Designing a minibinder against a bacterial hydrolase

The target is a bacterial hydrolase, or possibly one domain of it: MPATPAPLLDTPAQPAGSADIRLIVTDMDGTLLDDTQRIPDGLWPMLAELRRRGVLFSPASGRQYATLARQFAEVAEGMVFIAENGTYVVRDGVELSSDPLERSVAADLARTVRRLVADGADVGAVVCGKRSAYVERTDEAFLAEVRKYYVEHRIVEDVTAVEDDVIKVALFDFGSAEHTTAPALEAFTATHRVVVSGEHWVDVMNRTADKGAALRGLQRELGITPAQTMVFGDYLNDLEMLDAAEWSFAMSNAHPEVLRRARHIAPSNNDHGVPRTVARVLGITLPGR

The starting minibinder is: MTIAEFLEKFASDMSKETFKKWIEFVEQYEDEERLKNKLFFLLAFAKEDGDMDEVFEKIKKSE

Computed backbone of the complex, before any changes:
């Protein structure tokens, strides 16, 4: 049904509070992107209006910086990318912050993957650096998975010897990451953050690294308060980020804990919840509405 | 406004069964103002989209 908006007399007033939003931060998968991995068409005119008003827009994702920069290439000026689960924050090609792993830890993780493979597990490591992602497993089935998330990657003979700052190590399990790979990493949980980031993925990064920590750092640098911050998320790696904003939104498709923690609920990613909600909160008219 | 009065603003946009489910769901919550704020955008968009009956099932998943 095309929505002729219901008369305002029948709708409760929008929640109180000034809409002095200065920073909008959104997760990508399951949040901004629909289930076919497409950005809603309504985002682009919204971004133009946000720029006119001086409101910053920041994708925040487990995705590689190069991947995010490519997705937003035509509108990237001034945009802050919170990449690799907050371990690498970049604006206009300039690093704002990073949280690199100790080289020995990155090497130990890669060797752990080698042991799992020797024991019969079907897993592969992606050693995520600032400049590229490095892999030593070369079969097409694995590389196809790497290409989905790491547009900038290199095959190397030995991932323990890369000449880049390693910011994250990602482990891909063709089976269940939660049931096979994550338990094998128990020894690292004492000193590092080990996150099951999907059915097949585990990410390992410093305990100090998360999207919320990166967002709070950005807020401090820019002088932007939680009351001026709007955040959208759908999964467990978004919880700390949602806590950093007073305008926090769980997507209606979000994990139950995310739905519980956010102050508000937005329409699903498949219903273009991010641009629609931003437009409503800020009073922006979008094409097709 | 009570949470029940808040939900009444949307009652004509949903089935009686869905409305009763919403009432039962909200009765387990003590902080009415927080709950109204949490649900406002979801319900406002559901009213615009004409999918009020489907929206409850999405939120039920948080349980």
């Amino acid at each position: 049904m095309p929505a002729t908006p219901a008369p305002l007399l029948d709708t409760p007033a929008q929640p109180a509070g000034s809409a002095d939003i200065r920073l909008i931060v959104t997760d990508m998968d399951g949040t901004l992107l629909d289930d076919t991995q497409r950005i809603p068409d309504g985002l682009w005119p919204m971004l133009a209006e946000l720029r006119r008003r001086g409101v910053l827009f920041s994708p925040a994702s487990g995705r590689q910086y190069a991947t995010l920069a490519r997705q937003f290439a035509e509108v990237a000026e001034g945009m802050v990318f919170i990449a690799e689960n907050g371990t690498y924050v970049v604006r206009d090609g300039v690093e704002l912050s990073s949280d690199p792993l100790e080289r020995s830890v990155a090497a130990d993780l890669a060797r752990t993957v080698r042991r799992l493979v020797a024991d019969g597990a079907d897993v592969g490591a992606v050693v995520c650096g600032k400049r590229s992602a490095y892999v030593e497993r070369t079969d097409e089935a694995f590389l196809a998975e790497v290409r989905k998330y790491y547009v900038e990657h290199r095959i190397v003979e030995d991932v323990t010897a890369v000449e880049d700052d390693v910011i994250k190590v990602a482990l891909f399990d063709f089976g269940s990451a939660e049931h096979t790979t994550a338990p094998a990493l128990e020894a690292f949980t004492a000193t590092h953050r080990v996150v099951v980031s999907g059915e097949h993925w585990v990410d390992v990064m410093n305990r100090t690294a998360d999207k919320g920590a990166a967002l709070r750092g950005l807020q401090r640098e820019l002088g932007i308060t939680p009351a001026q911050t709007m955040v959208f998320g759908d999964y467990l790696n978004d919880l700390e980020m949602l806590d950093a904003a007073e305008w926090s939104f769980a997507m209606s498709n979000a994990h139950p804990e995310v739905l519980r923690r956010a102050r508000h609920i937005a329409p699903s990613n498949n219903d273009h919840g991010v641009p629609r909600t931003v437009a409503r909160v800020l009073g922006i008219t979008l094409p097709g509405r | 406004m009570t949470i029940a009065e808040f939900l009444e603003k949307f009652a004509s946009d949903m089935s009686k069964e869905t409305f009763k489910k919403w009432i039962e769901f909200v009765e387990q919550y003590e902080d009415e103002e927080r709950l109204k704020n949490k649900l406002f955008f979801l319900l406002a968009f559901a009213k615009e989209d004409g999918d009020m009956d489907e929206v409850f099932e999405k939120i039920k998943k948080s349980e």

Every structure here is a prediction, and every binding outcome is inferred from those structures, with nothing measured.

1. Problem: What happens when the binder takes Phe40 to His in its third helix and Ser62 to Thr in its fourth? Solution: Computed binding goes down, and the starting design remains the parent. Phe40 lies against the target's Ala13, Gln14 and Pro15, whereas the smaller, more polar histidine reaches only Ala13. Ser62 just grazes the target's Pro256 and Leu259, and threonine settles against Leu259. The binder also shifts, and its Lys38 and Leu42 lose backbone hydrogen bonds to the target's Arg263 and Ile265, respectively. Those losses may explain the result, but neither substitution can be blamed alone.

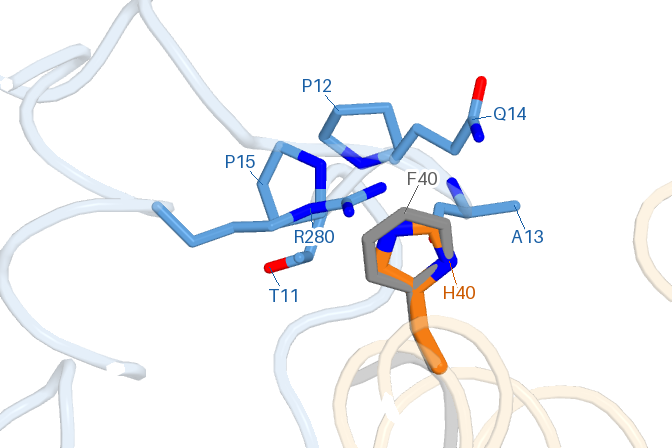
Phe40 to His near the target's Ala13, Gln14 and Pro15, with the old side chain in gray, the new one in orange and target residues in blue. In every panel, a dashed line is a polar contact in that particular model; only those that persist from model to model count as bonds in the text.

2. Problem: How does Phe10 to Leu, in the binder's first helix, affect the design? Solution: The candidate is far less likely to bind, by the model, and is dropped. The parent's Phe10 rests against the target's Pro12. Leucine keeps no steady hold on the target, and the binder moves. One lost contact is a thin explanation for so large a fall, so the aromatic ring may also support the binder's own fold.

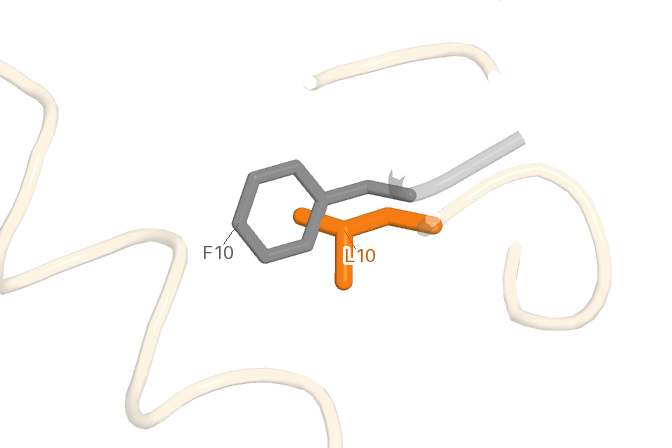
Phe10 to Leu, with the old binder overlaid on the new pose and no target residue close enough to draw.

3. Problem: What comes of pairing Lys38 to Pro in the binder's third helix with Lys58 to Arg in its fourth? Solution: The pair brings a large predicted loss, so the parent stays. The model cannot place this candidate reliably. In the parent, Lys38 hydrogen-bonds to the target's backbone at Leu259, Arg260 and Ala262, lies along Arg263, His264 and Ile265, and makes backbone-to-backbone bonds with Arg263 and Ile265. Lys58 forms a salt bridge with the target's Asp271. Arginine preserves that positive charge, while proline has no hydrogen to donate and tends to disrupt helices. Proline is therefore the likelier cause, though it is not tested separately.

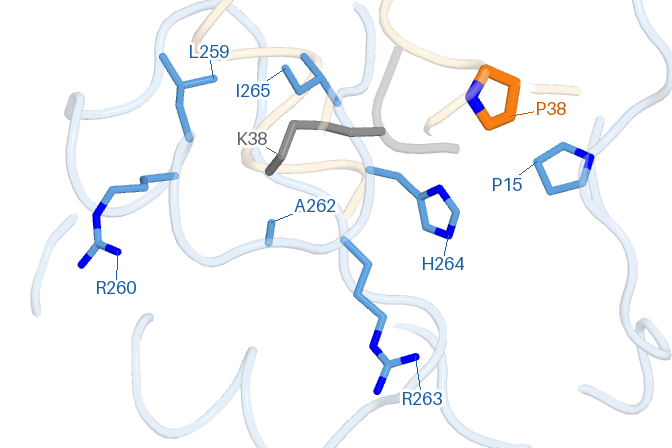
Lys38 to Pro, overlaid on the parent's pose beside the target's Leu259, Arg260 and Ala262 through Ile265.

4. Problem: What does Phe6 to Trp do in the binder's first helix? Solution: Computed binding is essentially unchanged, and the substitution is not kept. Phe6 touches the target's Pro12, while the larger tryptophan finds no lasting contact. Since the contact disappears at no apparent cost, it probably contributes little.

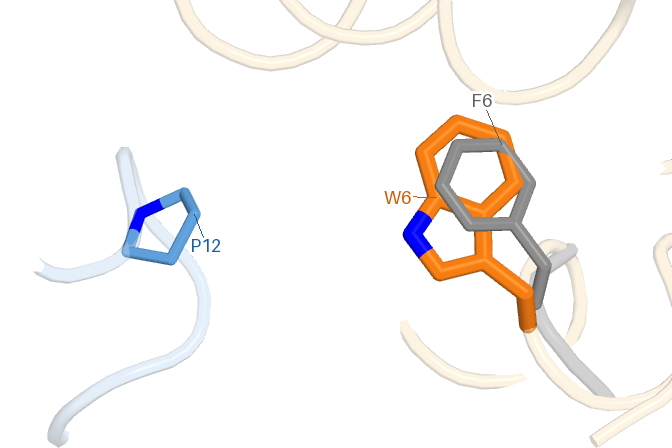
Phe6 to Trp beside the target's Pro12.

5. Problem: How does the design respond to Glu48 to Lys, a charge reversal in the binder's third helix? Solution: The reversal is predicted to weaken binding and is set aside. Glu48 forms a salt bridge with the target's Arg280, which a positive lysine cannot replace. The binder shifts, its Asp49 loses a salt bridge to Arg276, and its Phe41 and Phe45 leave Pro15 and Thr277, respectively. In exchange, the binder's Val55 meets the target's Ser252, and Lys58 hydrogen-bonds to the backbone of Asn253 and Ala254. These gains evidently fall short, suggesting that the target's arginines prefer an acidic partner.

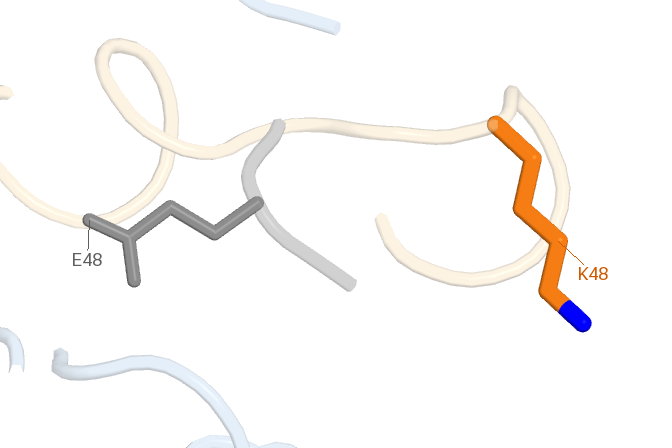
Glu48 to Lys, with the old binder overlaid on the new pose and no target residue near enough to show.

6. Problem: What is the effect of Phe45 to Tyr, which adds a hydroxyl to a ring on the binder's third helix? Solution: Computed binding falls sharply, and the parent stands. Phe45 nestles among the target's Pro267, in a loop, and Arg276, Thr277 and Arg280, on a helix. With tyrosine, the model finds no trustworthy arrangement of the complex. The site plausibly fits phenylalanine closely, its ring lying against the proline and the hydrocarbon stems of the arginines, with no room or partner for a hydroxyl.

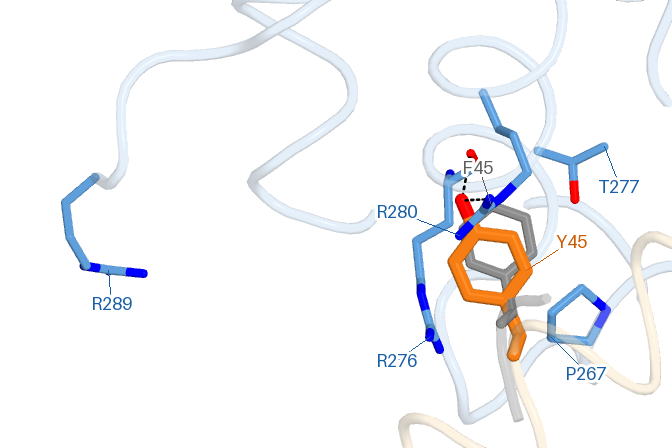
Phe45 to Tyr among the target's Pro267, Arg276, Thr277 and Arg280.

7. Problem: What follows from Phe45 to Leu together with Glu48 to Ala, both on the binder's third helix? Solution: The model rates this candidate much less likely to bind, and it is discarded. Its position on the target is too uncertain to read new contacts. Leucine is hydrophobic but lacks the broad, flat face that Phe45 offers the target's Pro267 site, and alanine cannot make Glu48's salt bridge with Arg280. Either change, or both, could be responsible.

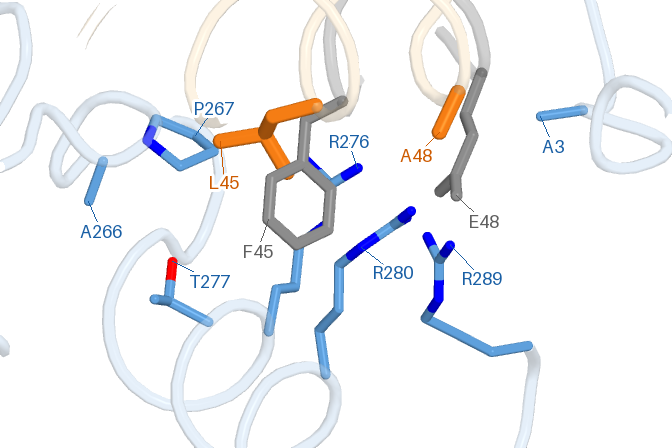
Phe45 to Leu and Glu48 to Ala, overlaid on the parent's pose near the target's Pro267, Arg276, Thr277 and Arg280.

8. Problem: How does the binder fare with Phe10 to Tyr in its first helix and Phe19 to Tyr in its second? Solution: This is a predicted gain, and the candidate becomes the parent. Tyr10 gives up the contact with the target's Pro12, and position 19 has no steady target contact before or after. The binder shifts, bringing its Asn37 against His264 and its Lys38 against Arg260. Lys38 loses its packing with Arg263 and His264 and its backbone bond to Ile265, while the binder's Asp49 approaches the like-charged Asp271. These mixed changes do not clearly explain the gain or assign it to either tyrosine. Both Leu10 and Tyr10 lose Pro12, however, so the difference between those candidates may lie in keeping an aromatic ring, or in help from Tyr19.

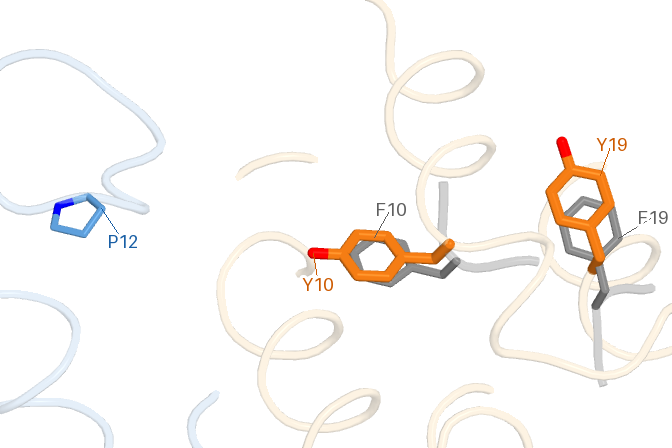
Phe10 to Tyr and Phe19 to Tyr, shown with the target's Pro12.

9. Problem: What do Lys38 to Phe and Phe45 to Tyr do together on the binder's third helix? Solution: They are predicted to weaken binding greatly, and neither is carried forward. No dependable complex emerges. Phenylalanine's ring cannot reproduce Lys38's hydrogen bonds to the target's backbone at Leu259, Arg260 and Ala262, and Tyr45 again alters the ring that sits by Pro267. Because Tyr45 alone causes a large predicted loss in the starting design, this candidate says little about position 38.

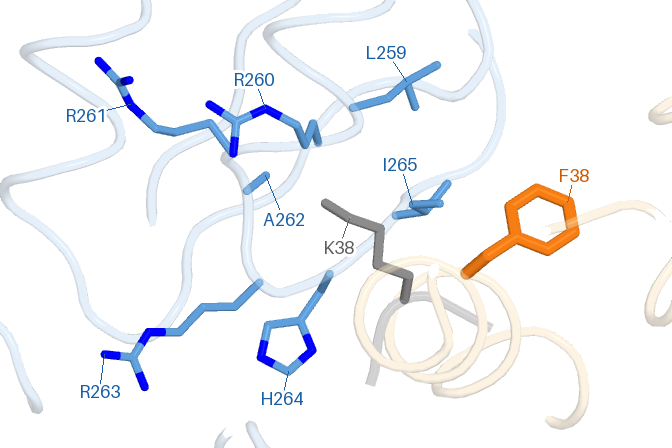
Lys38 to Phe beside the target's stretch from Leu259 to Ile265.

10. Problem: What happens with Lys38 to Asn and Phe41 to Asn, a turn apart on the binder's third helix? Solution: Computed binding drops steeply, leaving the parent in place. The model again fails to settle on a placement. Phe41 occupies a largely hydrophobic patch formed by the target's Trp247, Phe249, His264, Arg280 and Val281, which a small polar amide would probably cover poorly. At position 38, asparagine can donate hydrogen bonds but lacks lysine's reach and charge. The two effects cannot be separated here.

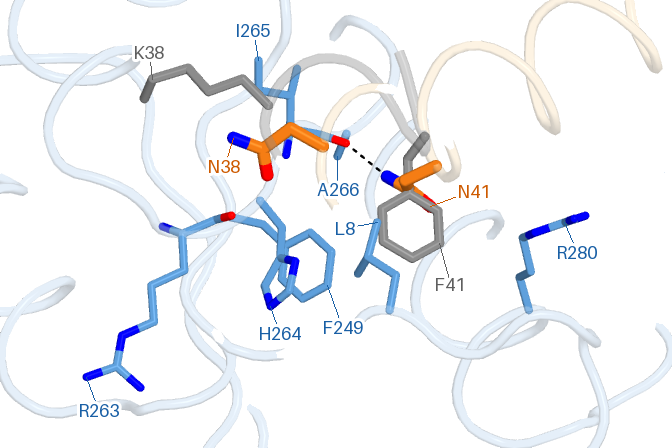
Phe41 to Asn and Lys38 to Asn near the target's Phe249, Arg263, His264, Ile265 and Arg280.

11. Problem: What results from Phe40 to Leu and Phe45 to Leu in the binder's third helix? Solution: The result is a large predicted loss, and the parent is retained. The candidate has no reliable docked position. In this parent, Phe40 touches only the target's Ala13, while Phe45 still engages Pro267, Arg276, Thr277 and Arg280. That makes Leu45 the stronger suspect, in line with candidate 7, although leucine is not tried there alone.

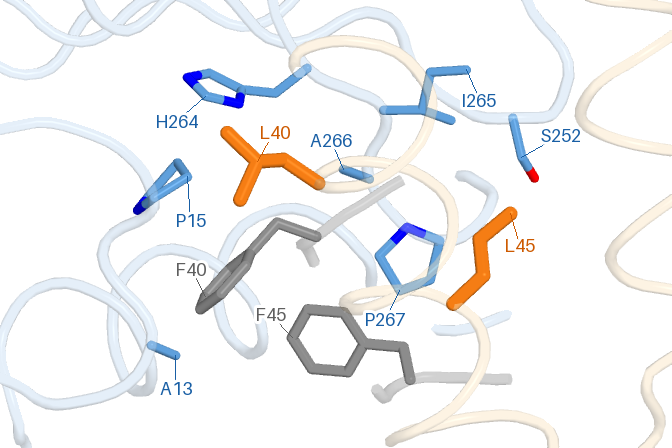
Phe45 to Leu and Phe40 to Leu, overlaid on the parent's pose near the target's Ala13, Pro15, Ile265 and Pro267.

12. Problem: How do Phe6 to Leu and Ser12 to Asp, both in the binder's first helix, change the picture? Solution: The candidate is more likely to bind, by the model, and takes over as the parent. Neither position holds a steady target contact in the old parent or the new one. Elsewhere, the binder's Phe40 leaves the target's Ala13, and Lys58 moves its hydrogen bond from the side chain of the target's Ser252 to its backbone. These small changes do not account for the gain, which may come indirectly from either substitution.

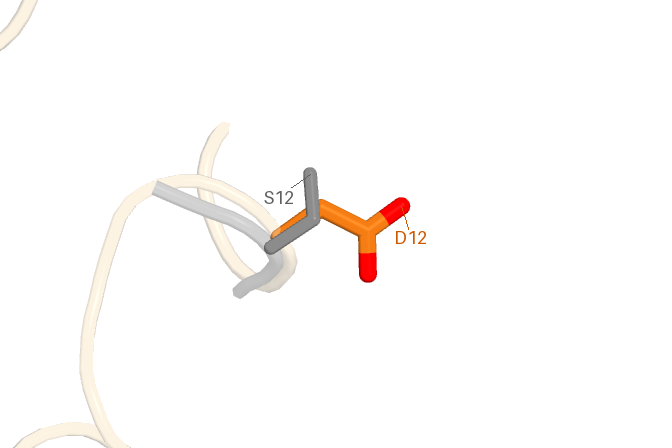
Ser12 to Asp on the binder, with no target residue close enough to appear.

13. Problem: What does Lys58 to Ile do in the binder's fourth helix? Solution: Computed binding goes up, and Ile58 joins the parent. Lysine hydrogen-bonds to the backbone of the target's Ser252 and touches Ser252 and Leu259. Isoleucine gives up the hydrogen bond and sits against Ser252 and Ile265, where a branched hydrophobic side chain plausibly fits better. The binder's Lys61 also reaches Leu259, and its Arg34 is no longer in a repulsive pairing with Arg260. The predicted gain comes despite Lys38 losing its backbone bond to Arg263 and the binder's Asp51 drawing close to the target's Asp271.

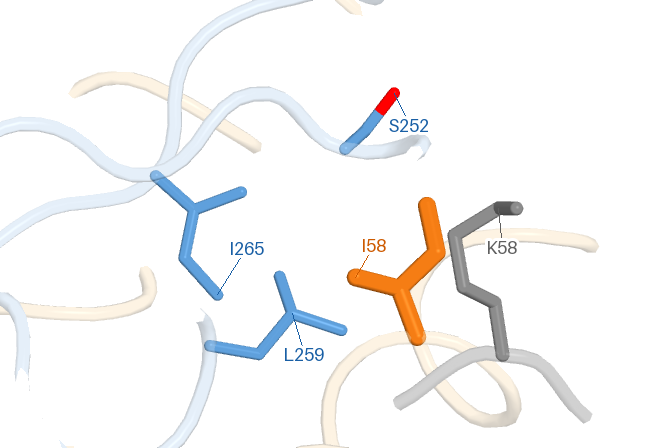
Lys58 to Ile among the target's Ser252, Leu259 and Ile265.

14. Problem: What comes of Lys61 to Met, near the end of the binder's fourth helix? Solution: Predicted binding stays about level, so the parent keeps Lys61. Both side chains lean on the target's Leu259. Lysine's hydrocarbon stem probably supplies much the same surface as methionine, with the charge mattering little.

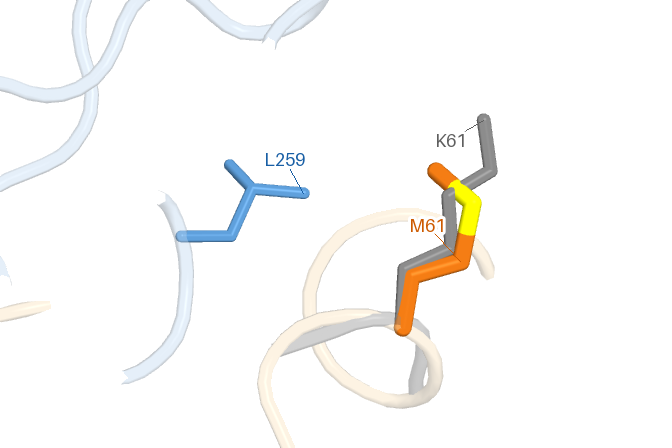
Lys61 to Met beside the target's Leu259.

15. Problem: How does the design fare with Ala11 to Asn and Asp12 to Leu in the binder's first helix? Solution: The pair is predicted to weaken binding severely and is not adopted. Neither position makes steady contact with the target, before or after. The binder shifts, and its Asp49 and Asp51 lose their closeness to the target's Asp271. That should relieve repulsion, so the contacts do not explain the loss. A disturbance of the binder's own helix is possible, since asparagine favors helices less than alanine does.

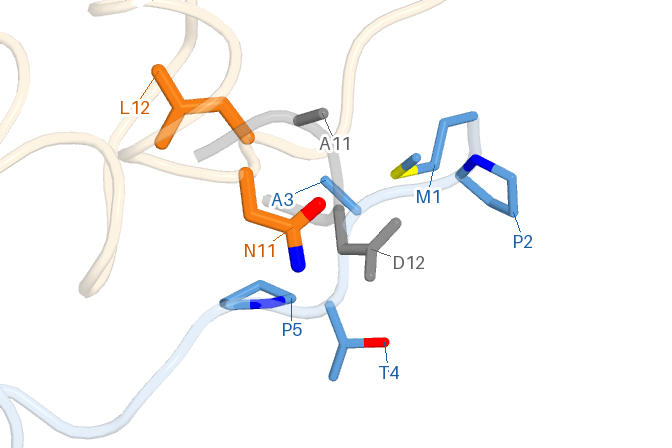
Ala11 to Asn and Asp12 to Leu, shown with the target's Met1 through Pro5.

The best design overall is candidate 13, which carries Phe6 to Leu, Phe10 to Tyr, Ser12 to Asp, Phe19 to Tyr and Lys58 to Ile. By the model, it is far more likely to bind than the starting design, and its interface is predicted with confidence.

Its sequence is: MTIAELLEKYADDMSKETYKKWIEFVEQYEDEERLKNKLFFLLAFAKEDGDMDEVFEIIKKSE

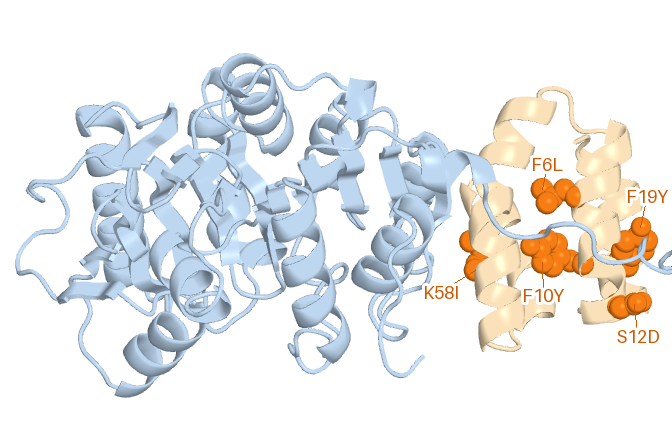
The whole final complex, with the target in pale blue, the binder in pale orange and the side chains that differ from the start as orange spheres.

For this target, the predictions favor an interface carried by the binder's third helix. Phe45 has the clearest support, sitting among the target's Pro267, Arg276, Thr277 and Arg280. Phe41 offers an aromatic face to Trp247, Phe249, His264 and Val281, while Lys38 gives a long, positive hydrogen-bond donor to the backbone at Leu259, Arg260 and Ala262. Both look important, though each is changed only alongside another residue. The acidic Glu48 and Asp49 complement the target's Arg276, with Glu48 also pairing with Arg280.

Around that core, the model favors hydrophobic contact with the target's Ile265, supplied by the binder's Leu42 and Ile58, and accepts either lysine or methionine at position 61 against Leu259. The predictions argue against tyrosine at binder position 45, lysine at 48 and leucine at 10. With less certainty, they also discourage leucine at 45, replacing Lys38, a small polar residue at 41, and Asn11 combined with Leu12. The first two helices deserve care too, since substitutions there move computed binding in both directions without making any steady contact with the target.